Our target was a PIN family toxin from a bacterial toxin-antitoxin system, with this sequence: MKYTNTGRKSEKRVVPDTNILLSGLLWTGPPHELIRMAEEGDIDLYTSLEILNELEEVLRRERFQRRIAALDTTVEELMKRARFLMNIVEVEFPDEPIVQEDPDDDMFLACATAAKTSLIVSGDHHLLNMGNFGDIQILKVVDALNILKP

The starting design was a 66-residue minibinder: PSPAEVGRRIERAWVEFDRLWRELMAFPDKGSPEARRVLREYRAVGERLLALLELLRRLRKREAAQ

Modelled complex:
């Protein structure tokens, strides 16, 4: 149960990157545990239309279709799960890239800023090397779970 | 309302939720004023859907207790 809808004011607001979402939807492990915590209402996950668009694109790649079939599900059902689980925010993108080495990572920073979240969960090297973006921490999923669990 | 009626409301809300999603994904500029208006509508339907699910749980819990 993750219905904190009237209480979608959990102090634990989190932006997962696309690969964290992908891994959590398709496999067990630490990314999956993050999704479970959101489903149970222990944390609130935030995202944007741009992030969800990327997730759907990645889920449709041929290399994941065998795994999706093994789960007896579809990209459509996985996207419905993600859409229902997560809080979508409106984001603003700057005219110039923030992450010079990988400007595609700007969408996670923009999402976390718009959501006023304290945490981005990512495995991406360029994001992790920043360590922080203002008051927003950027952590690997295992490290994020350590601070999110009671 | 009965659990059956709430269930039908949930089904209709889900259809609207999916329609709004497809509309959102069709915008070339998701930050445009029109896309933002549709996003607000999408979020409102999502909140209504969550409230209906909670109502259904309460109604079923009351039936089980009787």
């Amino acid at each position: 149960m993750k219905y904190t809808n009237t209480g979608r004011k959990s102090e634990k607001r989190v932006v997962p990157d696309t690969n964290i979402l992908l891994s959590g939807l398709l496999w067990t492990g630490p990314p999956h545990e993050l999704i479970r915590m959101a489903e149970e209402g222990d944390i609130d996950l935030y995202t944007s239309l741009e992030i969800l668009n990327e997730l759907e694109e990645v889920l449709r790649r041929e290399r994941f279709q065998r795994r999706i079939a093994a789960l007896d599900t579809t990209v459509e059902e996985l996207m419905k799960r993600a859409r229902f689980l997560m809080n979508i925010v409106e984001v603003e993108f700057p005219d110039e890239p923030i992450v010079q080495e990988d400007p595609d990572d700007d969408m996670f920073l923009a999402c976390a800023t718009a959501a006023k979240t304290s945490l981005i969960v990512s495995g991406d090297h360029h994001l992790l090397n920043m360590g922080n973006f203002g008051d927003i921490q950027i952590l690997k999923v295992v490290d994020a779970l350590n601070i999110l669990k009671p | 309302p009965s659990p059956a009626e709430v269930g039908r409301r949930i089904e209709r809300a889900w259809v609207e939720f999916d329609r709004l999603w497809r509309e959102l994904m069709a915008f070339p500029d998701k930050g445009s004023p029109e896309a933002r208006r549709v996003l607000r509508e999408y979020r409102a339907v999502g909140e209504r859907l969550l409230a209906l699910l909670e109502l259904l749980r309460r109604l079923r819990k009351r039936e089980a207790a009787q």

The site combined hydrophobic residues, the target's Leu49, Leu52, Phe84 and Ile88, with positive charge at Lys80 and Arg83 and an acidic loop carrying Glu90 and Glu92. The binder lay against it with two helices. Nothing was tested at the bench, so every structure and every effect on binding here is a model's prediction.

Round one put glutamate in place of Asp18, proline in place of Lys30 and lysine in place of Glu47. Asp18 had formed salt bridges with target Lys80 and Arg83, Lys30 had touched target Leu49, and Glu47 had no steady partner. The result was a predicted loss. The variant could not be placed reliably, leaving the cause open.

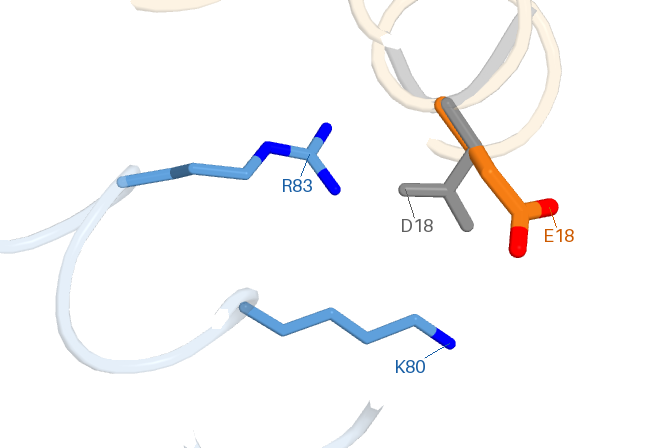
Glutamate (orange) in place of Asp18 (gray), overlaid on the earlier pose, with target Lys80 and Arg83 (blue). In every panel, a dashed line is a polar contact in that particular model; the text follows the consensus of the predictions, so the two can differ.

Round two tried histidine in place of Tyr42, which hydrogen-bonded to target Arg83 and leaned on Ile88. This was predicted to be harmful. No clear pose emerged; in these surroundings, the smaller ring may have given up useful packing.

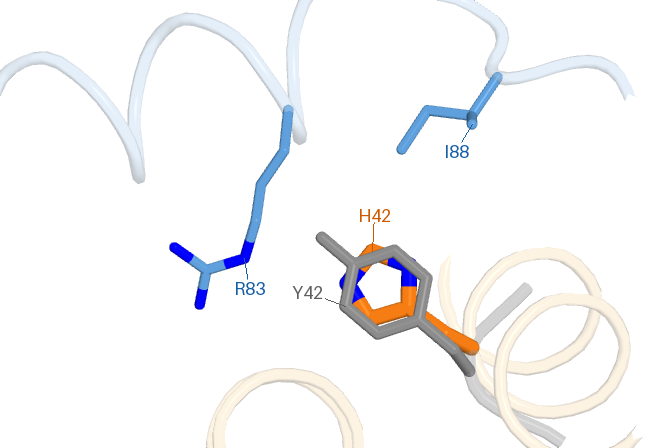
Histidine in place of Tyr42, with target Arg83 and Ile88.

Next came aspartate in place of Trp21 and asparagine in place of Glu47. Only the tryptophan had steady contacts, with target Leu49, Leu52 and Arg83. The modelled interface deteriorated sharply, and the binder's position became uncertain. A small, charged side chain probably made a poor partner for those leucines.

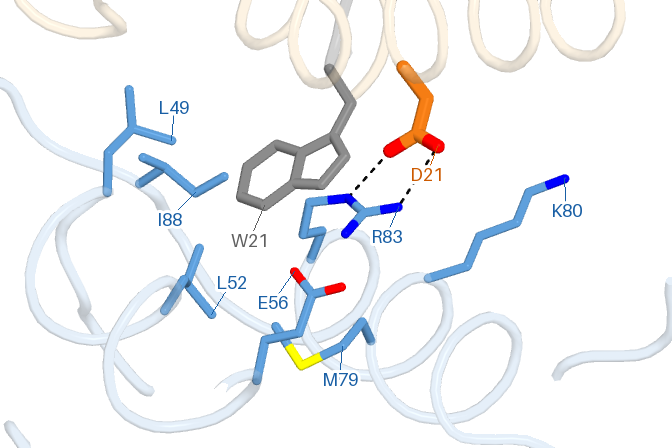
Aspartate in place of Trp21, with target residues including Leu49, Leu52 and Arg83.

Round four combined alanine in place of Arg36, which paired with target Glu90, and phenylalanine in place of Tyr42, the neighbor of target Arg83 and Ile88. Together they were predicted to impair binding severely. There was no dependable pose, but alanine cannot form the salt bridge and phenylalanine lacks tyrosine's hydroxyl, so either could have mattered.

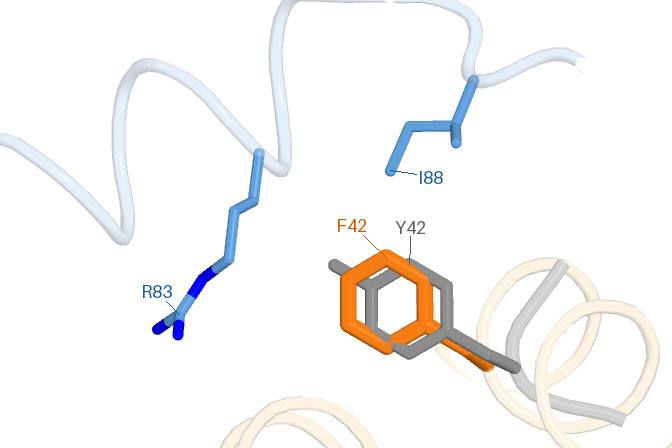
Phenylalanine in place of Tyr42, with target Arg83 and Ile88.

Round five put histidine in place of Tyr42 again, with isoleucine in place of the binder's Leu49 and alanine in place of Leu50. Both leucines had rested on target Phe84, and Leu50 also on Tyr3. The predicted gain was large, and this became the current lead. The binder shifted, with His42 both packing against and hydrogen-bonding to target Arg83, while Ile49 and Ala50 met Phe84. Binder Met25 left target Leu49, and binder Leu39 left Glu90. Since histidine alone had been unfavorable, reshaping the surface facing Phe84 may have allowed a pose that suited it.

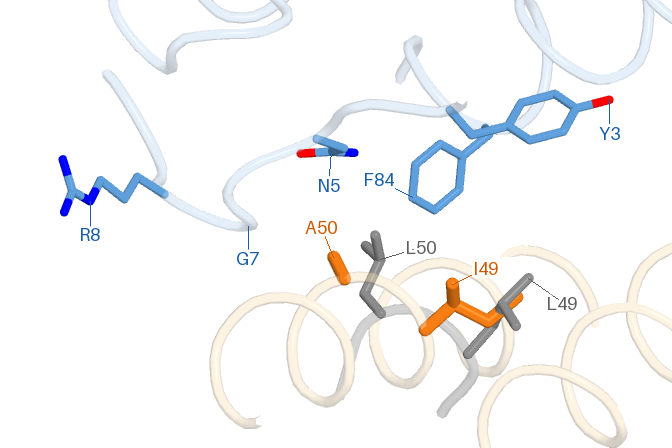
Alanine in place of Leu50 and isoleucine in place of binder Leu49, with target residues including Tyr3 and Phe84.

Round six brought lysine in place of Asp18, tyrosine in place of Trp21 and leucine in place of Ala50. On the target, Asp18 had bridged Lys80 and Arg83, Trp21 had covered Leu49, Arg83 and Ile88, and Ala50 had touched Phe84. The combination was predicted to be very harmful. In a different pose, Lys18 paired with target Glu56 but sat near positive Arg60, Tyr21 only grazed the surface, and Leu50 met target Leu49, Ile88 and Glu90. Reversing a charge beside the basic patch may have helped displace the binder.

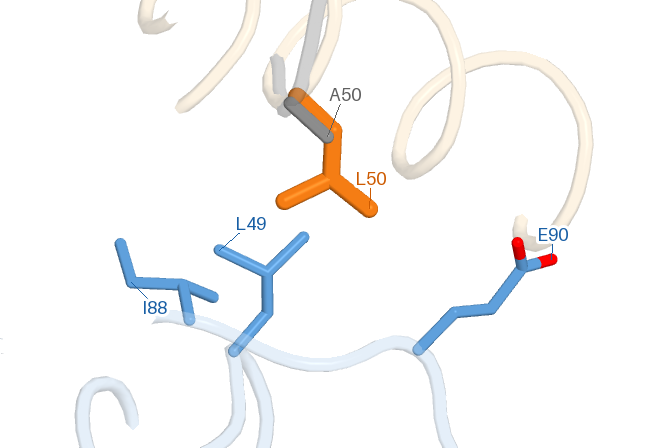
Leucine in place of Ala50, with the old binder overlaid on the new pose and target Leu49, Ile88 and Glu90 drawn.

Then came tyrosine in place of Trp14 and histidine in place of Phe17. Both old rings had touched target Phe84, with Trp14 also reaching Tyr3 and Lys80, and Phe17 reaching Arg83. A large predicted loss followed, with no trustworthy pose. Smaller, more polar rings presumably covered Phe84 less well.

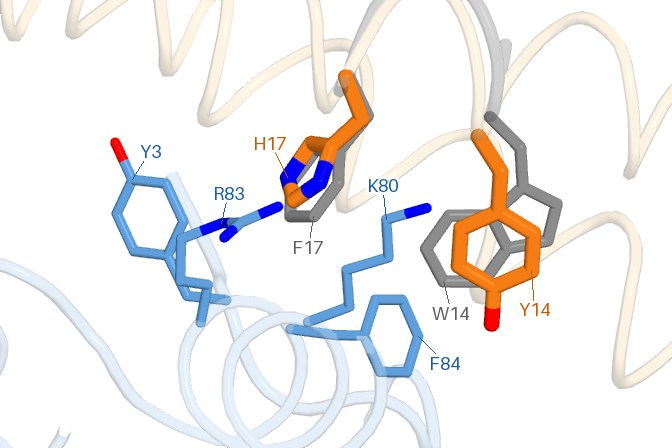
Tyrosine in place of Trp14 and histidine in place of Phe17, with target Tyr3, Lys80, Arg83 and Phe84.

Round eight tried alanine in place of Phe17, lysine in place of Trp21 and valine in place of Ala50. Between them, the originals had covered target Leu49, Arg83, Phe84 and Ile88. The modelled interface deteriorated badly. The binder found no convincing position, plausibly because two aromatic surfaces disappeared at once.

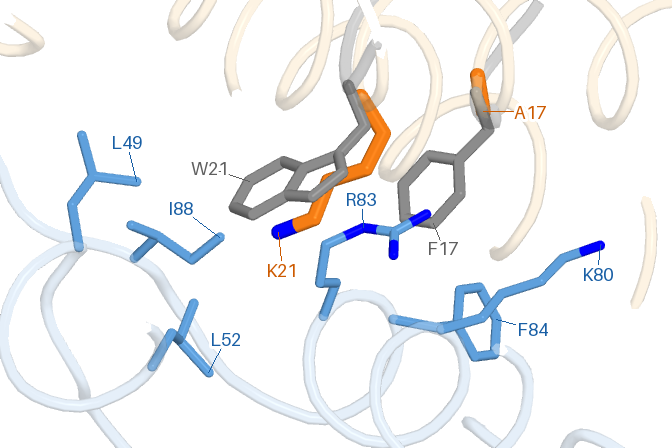
Lysine in place of Trp21 and alanine in place of Phe17, overlaid on the earlier pose near target Leu49, Arg83 and Phe84.

Round nine made one mutation, glutamate in place of Arg36, which lay against target Glu90. It was predicted to impair binding greatly. Glu36 still touched Glu90, bringing two negative charges together, so repulsion was the likely reason.

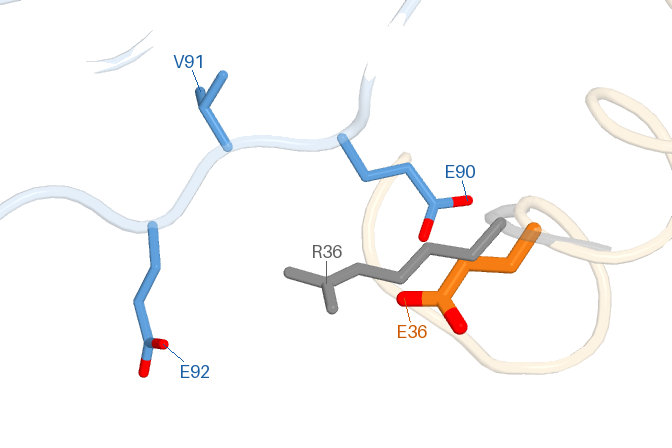
Glutamate in place of Arg36, with target Glu90, Val91 and Glu92.

Round ten put alanine in place of the binder's Arg8, which had no steady contact, and glutamate in place of Asp18, the partner of target Lys80 and Arg83. The pair was predicted to be helpful and joined the current lead. Ala8 made no lasting contact, while Glu18 lay against Lys80 and kept a salt bridge only to Arg83. These contacts did not explain the gain, and neither mutation was tested alone.

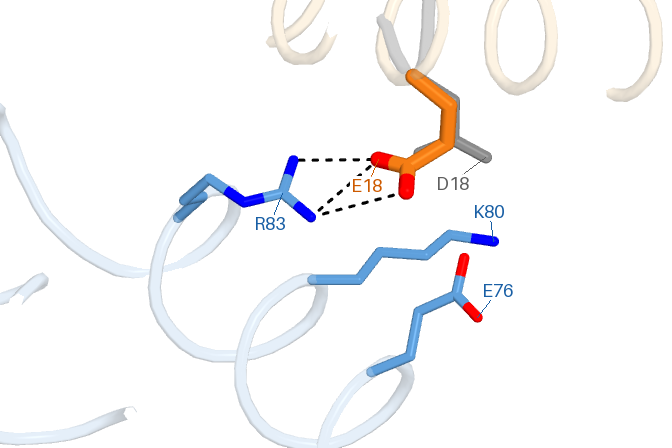
Glutamate in place of Asp18, with target Glu76, Lys80 and Arg83.

Round eleven tried asparagine in place of Arg43, which only brushed target Asn87 and Ile88. The modelled interface improved, and the mutation was carried forward. Asn43 hydrogen-bonded to the backbone of Ile88, although binder Trp21 lost touch with that residue. The shorter amide apparently had a suitable reach for the target's strand.

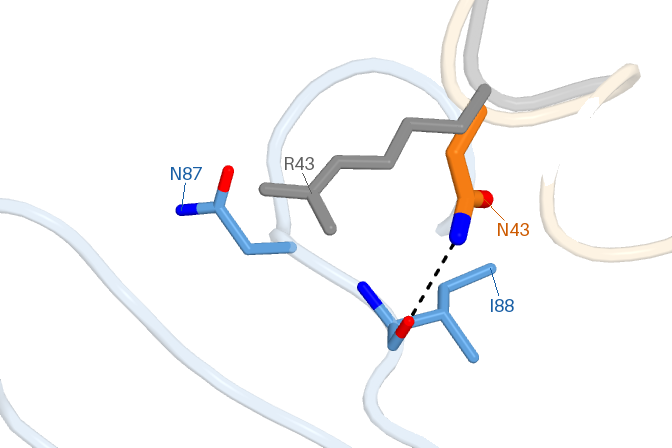
Asparagine in place of Arg43, with target Asn87 and Ile88.

Round twelve introduced methionine in place of Arg40, phenylalanine in place of Asn43 and glutamate in place of Ala50. Their respective target partners had been Glu90, the Ile88 backbone and Phe84. The predicted loss was large, and no pose was reliable. Removing a salt bridge, removing a hydrogen bond and setting a charge against an aromatic ring could each have contributed.

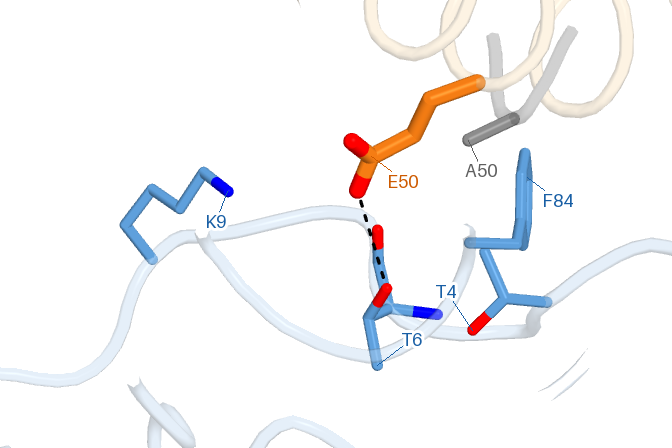
Glutamate in place of Ala50, with target Thr4, Thr6, Lys9 and Phe84.

Next were isoleucine in place of Met25, arginine in place of Glu41 and serine in place of Asn43. Only Asn43 had steadily engaged the target, at Ile88. The set was predicted to be strongly harmful. None of the new residues held a contact. Serine may have been too short for the backbone bond, though the other mutations could have shared the blame.

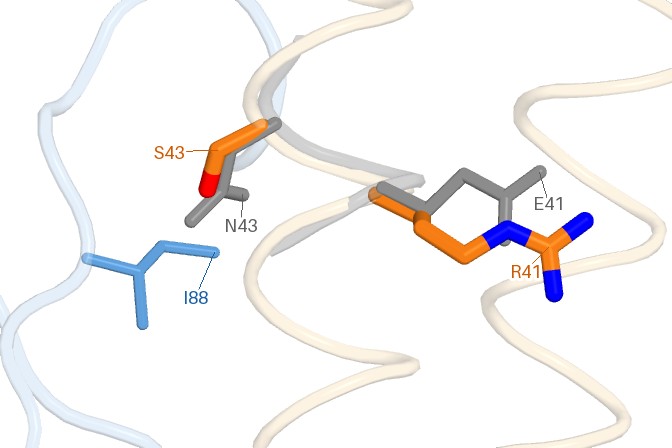
Serine in place of Asn43 and arginine in place of Glu41, with target Ile88.

Round fourteen put glutamine in place of Arg36, tyrosine in place of His42 and leucine in place of Ile49. In the current lead, Arg36 bridged target Glu90 and Glu92, His42 engaged Arg83, and Ile49 touched Phe84. The modelled interface deteriorated greatly. Gln36 touched Glu90 without salt bridges, Tyr42 bonded to Arg83 and met Ile88, and binder Leu49 stayed on Phe84. Binder Trp21 and Leu39 gained contact with target Leu52 and Glu90 respectively, while binder Phe17 lost Arg83. The missing charge pairs seemed the likeliest cost.

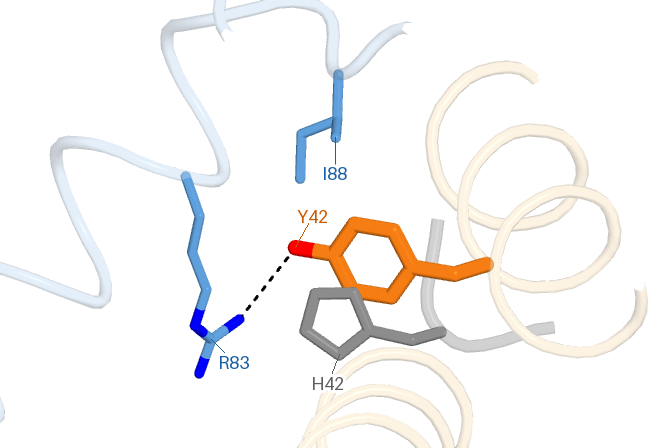
Tyrosine in place of His42, with target Arg83 and Ile88.

Round fifteen combined isoleucine in place of Trp14, tyrosine in place of Leu39 and asparagine in place of Arg40. On the target, Trp14 had covered Lys80 and Phe84, Leu39 had met Leu49 and Ile88, and Arg40 had paired with Glu90. This was predicted to impair binding severely. Without a credible pose, lost packing, crowding and lost charge all remained possible causes.

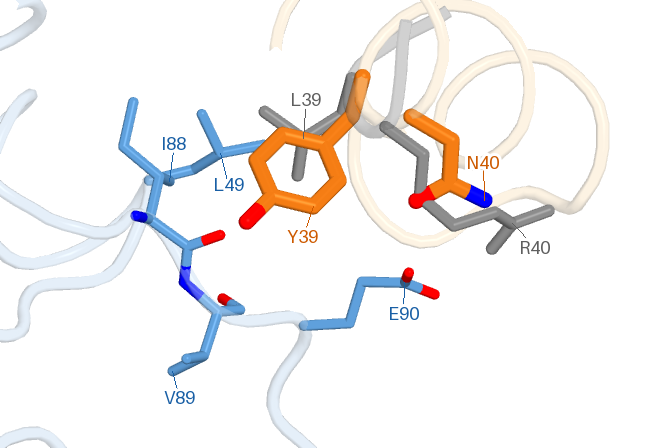
Tyrosine in place of Leu39 and asparagine in place of Arg40, overlaid on the earlier pose near target Leu49, Ile88 and Glu90.

Round sixteen tried tyrosine in place of Trp14, which lay on target Lys80 and Phe84, and glutamine in place of Trp21, which lay on target Leu49 and Arg83. It gave a large predicted loss and an unresolved pose. The broad tryptophan rings probably supplied packing that these replacements could not.

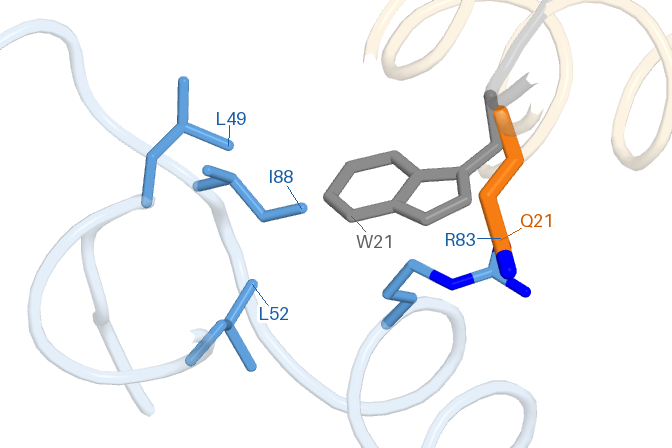
Glutamine in place of Trp21, overlaid on the earlier pose, with target Leu49, Leu52, Arg83 and Ile88.

Round seventeen put histidine in place of Lys30, proline in place of Arg40 and tyrosine in place of Leu53, whose respective target partners had been Leu49, Glu90 and Phe84. The trio was predicted to be very harmful. His30 and Tyr53 merely skimmed the target, Pro40 held no contact, and binder Arg36 lost its bridge to Glu92. Besides removing a charge, proline may have distorted the second helix.

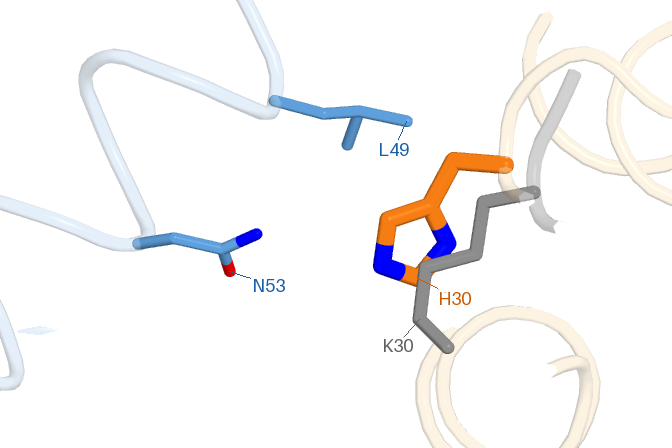
Histidine in place of Lys30, with target Leu49 and Asn53.

The best design overall came from round eleven. It carried Ala8, Glu18, His42, Asn43, Ile49 and Ala50, with a confidently modelled interface and a large predicted gain over the start. Its sequence was: PSPAEVGARIERAWVEFERLWRELMAFPDKGSPEARRVLREHNAVGERIAALLELLRRLRKREAAQ

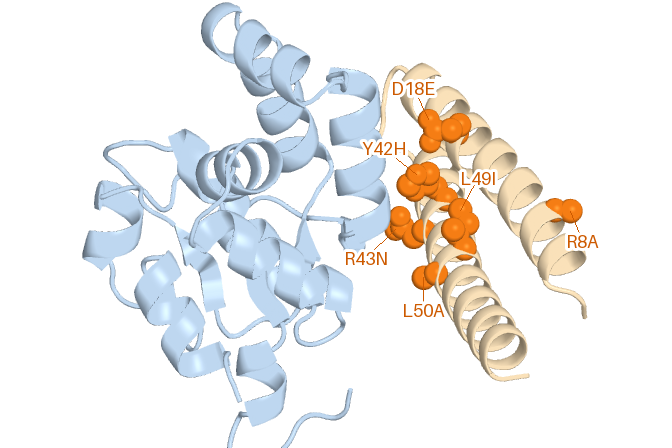
The whole final complex, with the target pale blue, the binder pale orange and side chains that differ from the start as orange spheres.

So what did this target want? On the binder's first helix, the predictions favored large aromatics, Trp14, Phe17 and Trp21, spread across target Phe84, Arg83 and Leu49, and an acid at position 18 facing target Lys80 and Arg83. On the second, they favored positive Arg36 and Arg40 by the acidic loop, hydrophobic Leu39 against target Leu49 and Ile88, and an amide at position 43 for the Ile88 backbone. His42 was favored only in company with Ile49 and small Ala50, which joined binder Leu53 around target Phe84.

The predictions went against variants that shrank the aromatics or made them polar, brought like charges together, or put proline in the second helix. Most of those mutations came in groups, so the clearest lessons for single positions were to keep acid away from position 36, prefer asparagine at 43, and judge position 42 together with the rest of its helix.